A minibinder against a catechol 2,3-dioxygenase-like enzyme

The starting design was a helical minibinder of 63 residues, set against a catechol 2,3-dioxygenase-like enzyme of the lactoylglutathione lyase family. All structures and effects on binding described here came from computation, not from laboratory measurement.

Target: MDTASVRYFVHDVDSSVGFYTGHLGFEVAFRAAGGFAVLSRGPLRLLLSATGGSGGATRPAADGRRPGPGGWNRIQISVDDLDGVVDELRSAGADFRNEIVVGNGGRQILLDDPSGNPVELFEPAAR

Starting design: SFLEKLNKIISEKDLRNMISIIAGGDPKMAKKVYEKIEQIGVDDDDDTWDVYLKVEKIVKELQ

In silico complex, binder last:
């Protein structure tokens, strides 16, 4: 059974690896010189690809659009203590797109990685 | 040659590290995997992720 992966384009792979491993509980599965890394967090496999790299995923679309970071589609990471994680990330200088949003299923906030890719931090509601 | 094509994508050192990791640190498995990827070869338009997937597939097949 093949594992699904999510690809994020990043401006600098090494600094991005530091962010995901240092703050979000990812581990490095593999890192190559020249702008590619594979990270894992439980069942999630996150591919980091340098923008401007020569790989197939960096090629412009047929209409000329170029792959890059940003947008609103994101990975979601469950956390037990959203307030604590947010406080630590703010202290480390991380950027958030909003404030904590409360819903029936739990609480969430939208974090930017160093390249402007969105990461959703989600705290499930207590039972 | 294999190495000439490979080095346009990934260094041999990074390939050997990739194989070691995916093979779970088993040096006998890593040797078999390297021999197989050398036999299969890399394609001119492969990127590092394409090579990673080839190595993963080979490890699965040899297990």
């Amino acid at each position: 059974m093949d594992t699904a992966s999510v690809r994020y384009f990043v401006h600098d792979v090494d600094s991005s690896v530091g962010f995901y491993t240092g703050h979000l509980g990812f581990e490095v599965a593999f890192r190559a010189a020249g702008g590619f890394a594979v990270l894992s967090r439980g069942p999630l496999r996150l591919l980091l690809s340098a923008t401007g790299g020569s790989g197939g995923a960096t090629r412009p679309a047929a209409d000329g659009r170029r792959p890059g970071p940003g947008g609103w589609n994101r990975i979601q990471i469950s956390v037990d203590d959203l307030d604590g994680v947010v406080d630590e990330l703010r202290s480390a200088g991380a950027d958030f797109r909003n404030e904590i949003v409360v819903g029936n299923g739990g609480r969430q906030i939208l974090l930017d990685d160093p390249s402007g890719n969105p990461v959703e931090l989600f705290e499930p509601a207590a039972r | 040659s294999f190495l000439e094509k490979l080095n346009k994508i990934i260094s041999e050192k990074d390939l050997r590290n990739m194989i070691s990791i995916i093979a779970g640190g088993d040096p006998k498995m890593a040797k078999k995997v390297y021999e197989k990827i050398e036999q299969i070869g890399v394609d001119d338009d492969d990127d590092t992720w394409d090579v990673y997937l080839k190595v993963e597939k080979i490890v699965k097949e040899l297990q």

The binder rested its second and fourth helices on the target's strands. From helix 2, D14 lay against target A32 and hydrogen-bonded to the backbone of target A33, while M18 met target F30. From helix 4, T48, W49 and Y52 together covered a hydrophobic patch made of target F30, F36, V38 and L47. Binder E56 and K60 formed salt bridges with target R45 and D2, respectively. In a binder loop, D47 touched target G55 and hydrogen-bonded to the backbone of target G56.

All mutations were in the binder. Each mutant was compared with the reference, meaning the best design up to that point.

1. E to A at position 56 was predicted to be unfavorable for binding. The glutamate had paired with target R45, a salt bridge that alanine cannot make, and the mutant could not be placed reliably on the target. The charge pair probably helped to anchor helix 4.

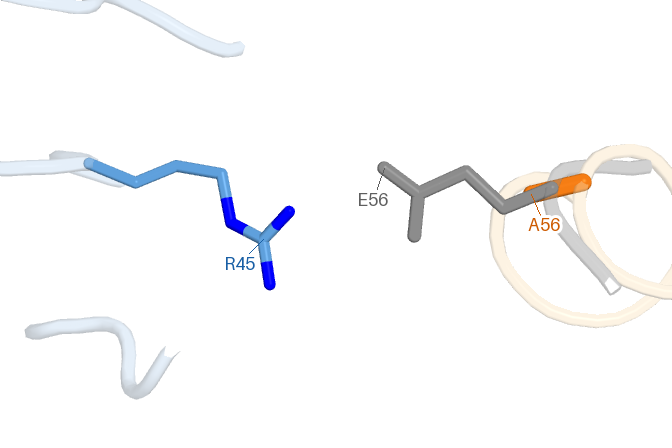
E to A at position 56 beside target R45, with the old side chain gray, the new one orange and target residues blue. The close-ups each come from a single predicted structure, whose polar contacts are dashed; the text follows the consensus of the predictions, so the two can differ.

2. In silico, N to E at position 7 left affinity about the same. Neither side chain made a lasting contact with the target from helix 1, so the added charge had no evident partner. The starting design remained the reference.

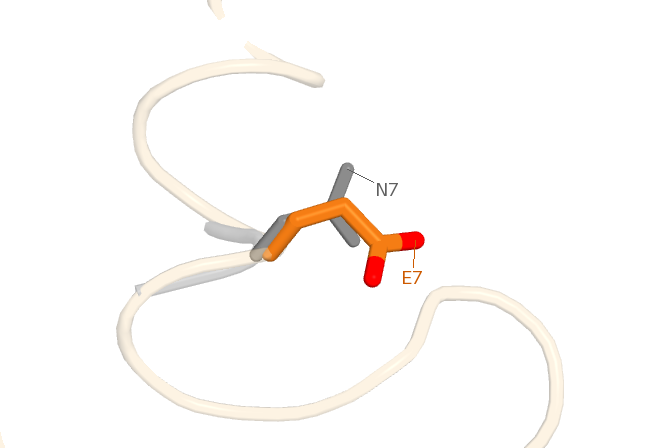
N to E at position 7, with no target residue near enough to be drawn.

3. The mutant with T to L at position 48, set against the reference, was a weaker predicted binder. Threonine had rested on target F36, whereas leucine gave no dependable binding mode. Leucine branches farther from the backbone, and that shape may have suited the site less well.

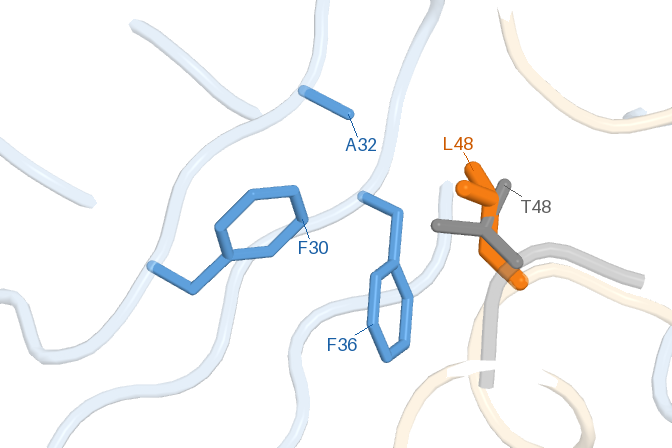
T to L at position 48, with target F30, A32 and F36.

4. After W to Y at position 49, the binder showed a computed gain in affinity and became the reference. Tyrosine kept the contacts with target F36, V38 and L47, and added packing and a hydrogen bond with target R45. A ring tipped with a hydroxyl seemed to suit a hydrophobic patch bordered by arginine. Elsewhere, binder I10 reached target F30, and binder D47 exchanged its hydrogen bond to target G56 for a salt bridge with target R7.

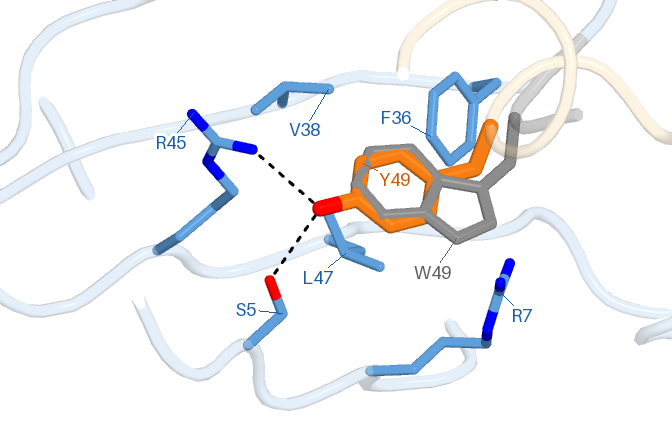
W to Y at position 49, with target F36, V38, R45 and L47.

5. According to the structural model, M to G at position 18, L to A at 53 and E to M at 56 together greatly decreased binding. No trustworthy placement emerged. The mutations removed the side chains that had covered target F30, grazed target R45 and paired with its charge. Glycine may also have loosened helix 2, but the effects could not be separated.

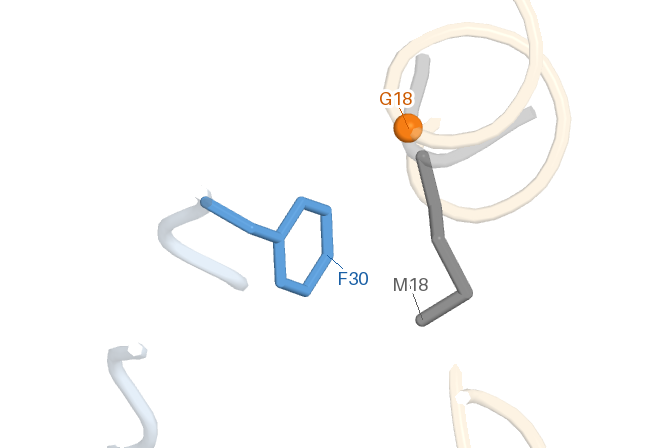
M to G at position 18 near target F30, with the mutant laid onto the earlier design's pose.

6. The combination of D to H at position 45, Y to H at 49 and E to R at 56 was predicted to be strongly unfavorable. Its position on the target was uncertain. Binder D45 had only brushed target R59, so the likelier causes were the loss of the tyrosine contacts and a positive charge facing target R45, where an acid had been.

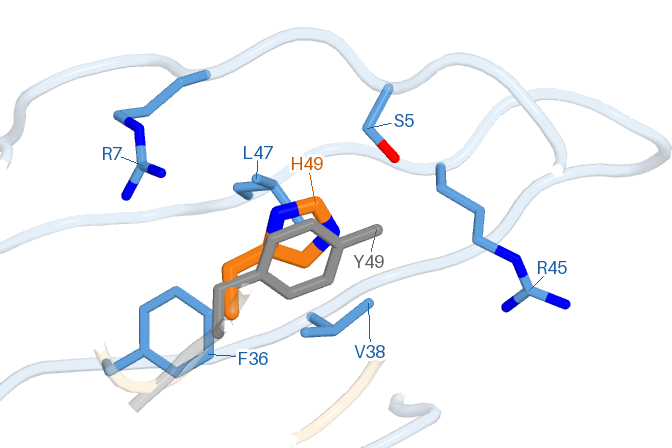
Y to H at position 49, with target F36, V38, R45 and L47.

7. In silico, D to T at position 14 lowered affinity sharply. Threonine gave up the packing on target A32 and the hydrogen bond to the A33 backbone, and merely grazed target F30. Binder I10 also lost target F30, and binder D47 lost its bridge to target R7. The aspartate, a good acceptor for a backbone amide, apparently helped to align the wider interface.

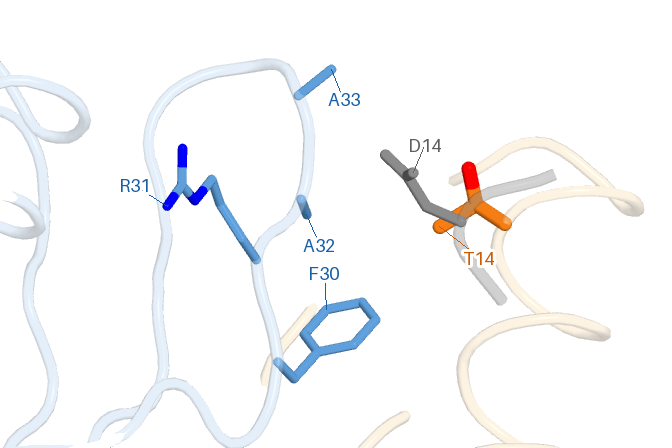
D to T at position 14, with target F30, R31, A32 and A33.

8. The mutant with I to M at position 10, Y to V at 49 and E to V at 56 was a far weaker predicted binder than the reference. It found no convincing orientation. Valine was presumably too short to replace tyrosine across the patch, and it could not replace glutamate opposite target R45. The effect of changing binder I10, which had met target F30, remained unknown.

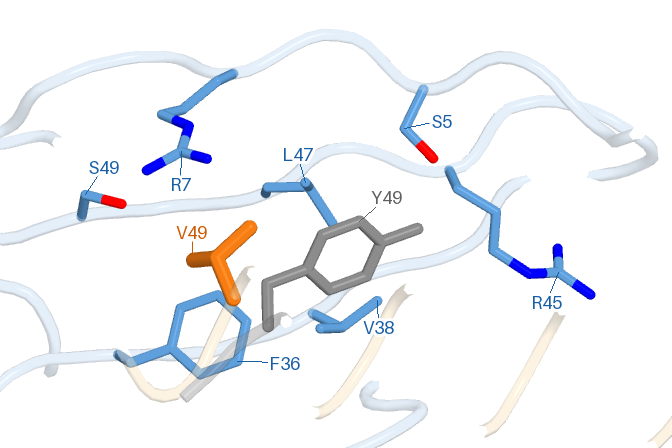
Y to V at position 49, with target F36, V38, R45 and L47.

9. After D to W at position 14, N to V at 17 and I to M at 21, the binder showed a large loss in computed affinity. Tryptophan lay against target A32 and A33 but lacked the backbone hydrogen bond, while binder positions 17 and 21 stayed marginal. Taken with mutant 7, this suggested that bulk was no substitute for the aspartate's polar contact.

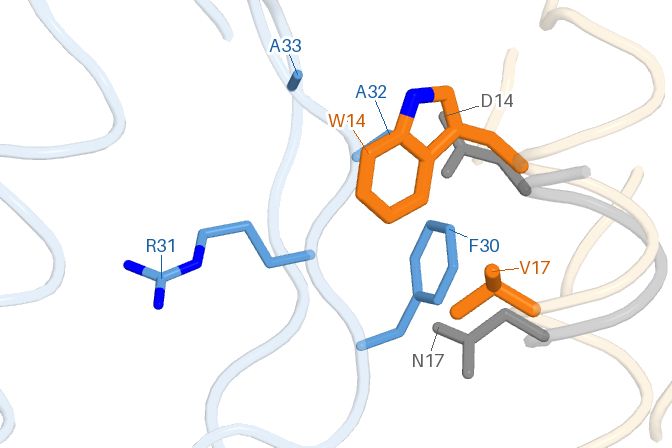
D to W at position 14 and N to V at 17, with target F30, R31, A32 and A33.

10. According to the structural model, I to M at position 21 with T to L at 48 greatly decreased binding. Yet methionine settled on target F30, which isoleucine had only skimmed, and leucine reached target A32 as well as F36. These contacts did not explain the loss, although the same leucine had also fared poorly alone.

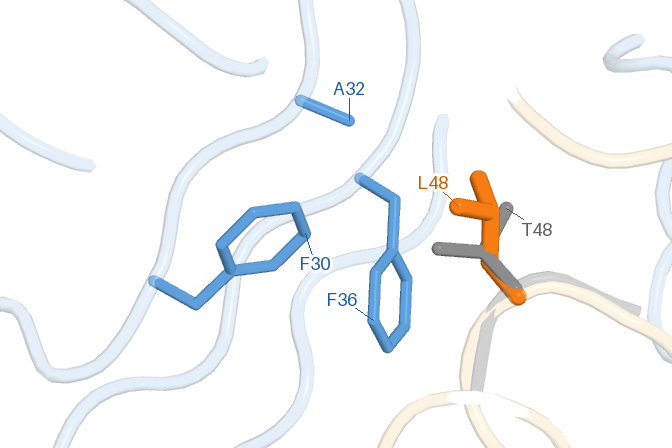
T to L at position 48, with target F30, A32 and F36.

11. Together, I to F at position 22, D to E at 47 and T to I at 48 were predicted to favor binding, and this mutant became the reference. Binder position 22 had no stable contact before or after. Glutamate kept the bridge to target R7 but left G55, and isoleucine touched target A32 as well as F36. Unlike leucine, isoleucine shares threonine's branch next to the backbone, which may have mattered, but no mutation could be credited alone.

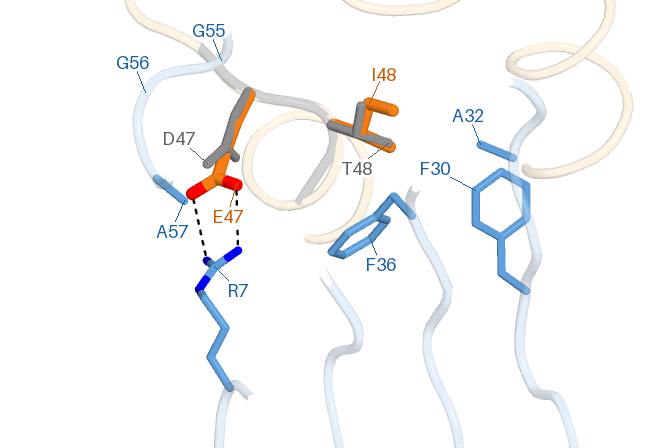
D to E at position 47 and T to I at 48, with target R7, A32, F36 and G55.

12. In silico, I to E at position 48 with Y to E at 49 lowered affinity. The binder shifted: its E48 hydrogen-bonded to the backbone of target A33 and G34, and its E49 paired with target R7, keeping F36 but leaving V38, R45 and L47. Binder D14 lost its hydrogen bond, E47 its salt bridge and Y52 its contact with target F30. New packing on target A29 and A32 apparently did not make up for putting charges on a hydrophobic face.

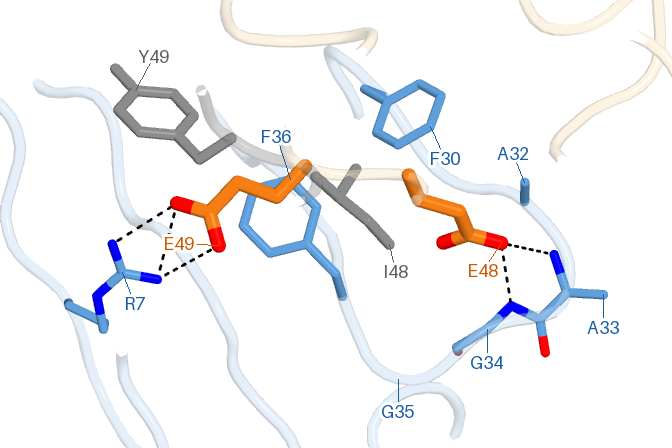
I to E at position 48 and Y to E at 49, with target R7, F30, A33, G34 and F36.

13. The mutant with Y to M at position 49 and L to N at 53 was a much weaker predicted binder than the reference. Methionine still touched target F36, R45 and L47, but lost V38 and the hydrogen bond to R45. Binder position 53 remained peripheral, which pointed to the missing tyrosine, though asparagine may also have weakened the helix.

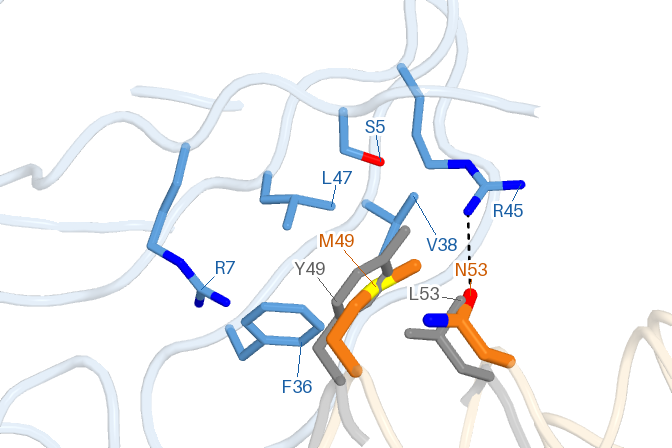
Y to M at position 49 and L to N at 53, with target F36, V38, R45 and L47.

14. After K to M at position 60, computed affinity was roughly level with the reference, which was retained. In that design the lysine only brushed target M1, and methionine made no persistent contact, so there was probably little to lose.

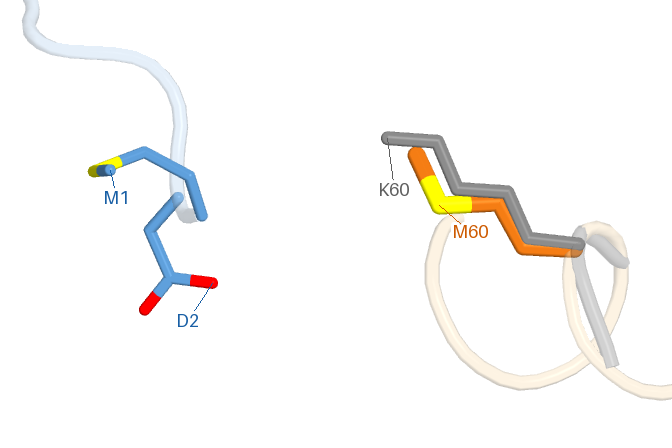
K to M at position 60, with target M1 and D2.

15. According to the structural model, Y to I at position 52 greatly decreased binding. Tyrosine had spanned target F30 and V38, whereas isoleucine reached only F30. Binder K60 regained its salt bridge with target D2, but the reach of the ring seemed to matter much more.

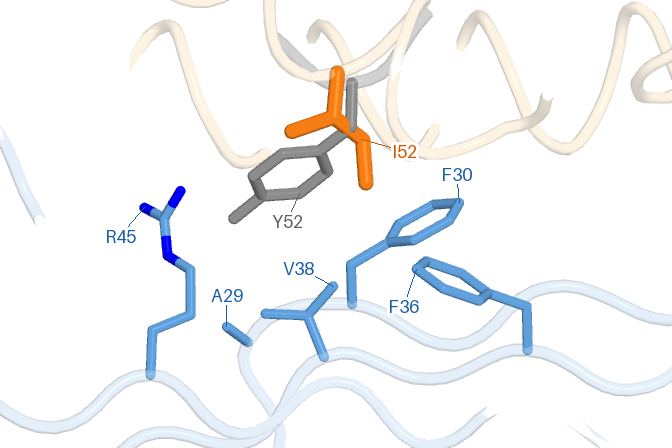
Y to I at position 52, with target F30, F36 and V38.

16. The combination of E to L at position 47, I to L at 48 and L to R at 53 was predicted to be highly unfavorable. No reliable complex resulted. The mutant lacked the acid that had paired with target R7, carried leucine where isoleucine had met target A32 and F36, and added a positive charge at a site near target R45. Any of these could have contributed.

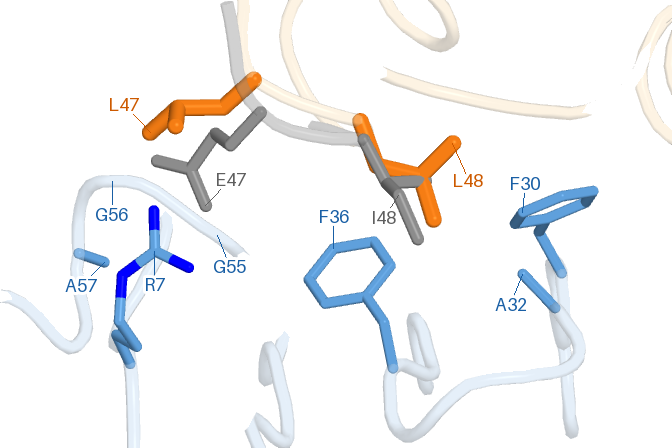
E to L at position 47 and I to L at 48, with target R7, A32 and F36.

17. In silico, E to D at position 47, Y to W at 49 and V to I at 51 lowered affinity. Aspartate touched target G55 instead of pairing with R7, and tryptophan covered the same residues as tyrosine without the hydrogen bond to target R45. Binder position 51 stayed out of steady contact. Since binder D47 had reached target R7 in mutant 4, the lost bridge may have reflected the neighboring tryptophan as much as the shorter acid.

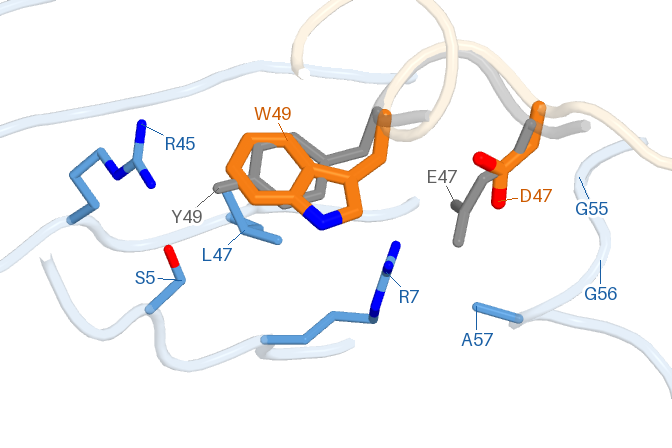
E to D at position 47 and Y to W at 49, with target R7, R45, L47 and G55.

18. After L to I at position 6 and D to F at 46, the binder showed a gain in predicted affinity, and both mutations were kept. Neither the helix 1 site nor the loop site engaged the target consistently, before or after, so the contacts left the gain unexplained.

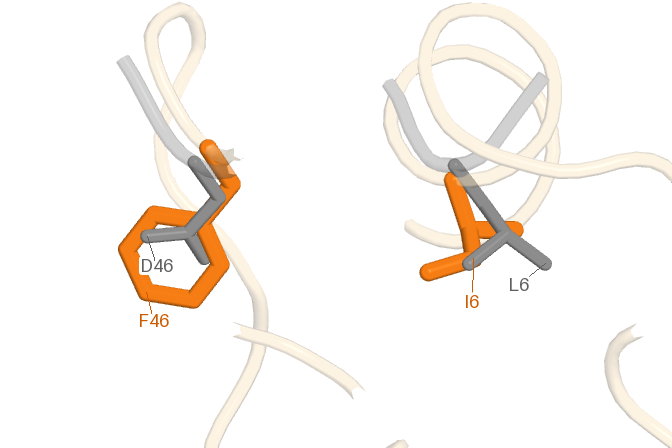
L to I at position 6 and D to F at 46, with no target residue near enough to be drawn.

Mutant 18 was the best design overall, with a confidently modelled interface and far better predicted binding than the start. It carried L to I at position 6, I to F at 22, D to F at 46, D to E at 47, T to I at 48 and W to Y at 49.

Final design: SFLEKINKIISEKDLRNMISIFAGGDPKMAKKVYEKIEQIGVDDDFEIYDVYLKVEKIVKELQ

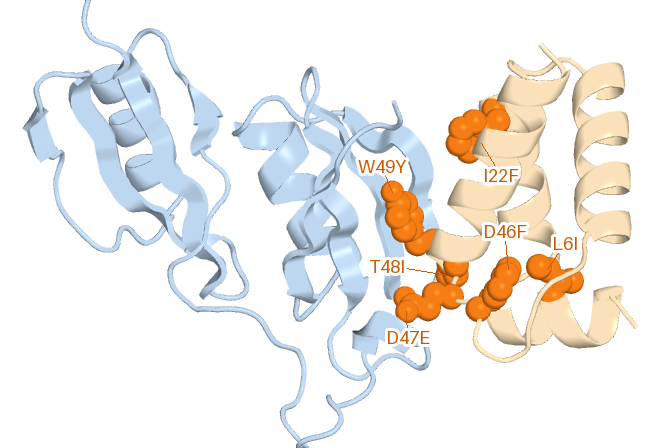
The final complex, with the target pale blue, the binder pale orange and the side chains that differ from the start as orange spheres.

For this target, the predictions favored a hydrophobic center held by acidic anchors. At the center, the preferred binder residues were tyrosine at 49, covering target F36, V38 and L47 and hydrogen-bonding to R45, tyrosine at 52 across target F30 and V38, and a β-branched residue such as isoleucine at 48 against target F36. Methionine at 18 also covered target F30, although it was never tested alone. The anchors were aspartate at 14 for the backbone of target A33, an acid at 47 for target R7 and glutamate at 56 for target R45. The predictions disfavored designs that removed these acids, replaced either tyrosine or put leucine at 48, as well as combinations that brought acids onto the hydrophobic patch or positive charge near target R45.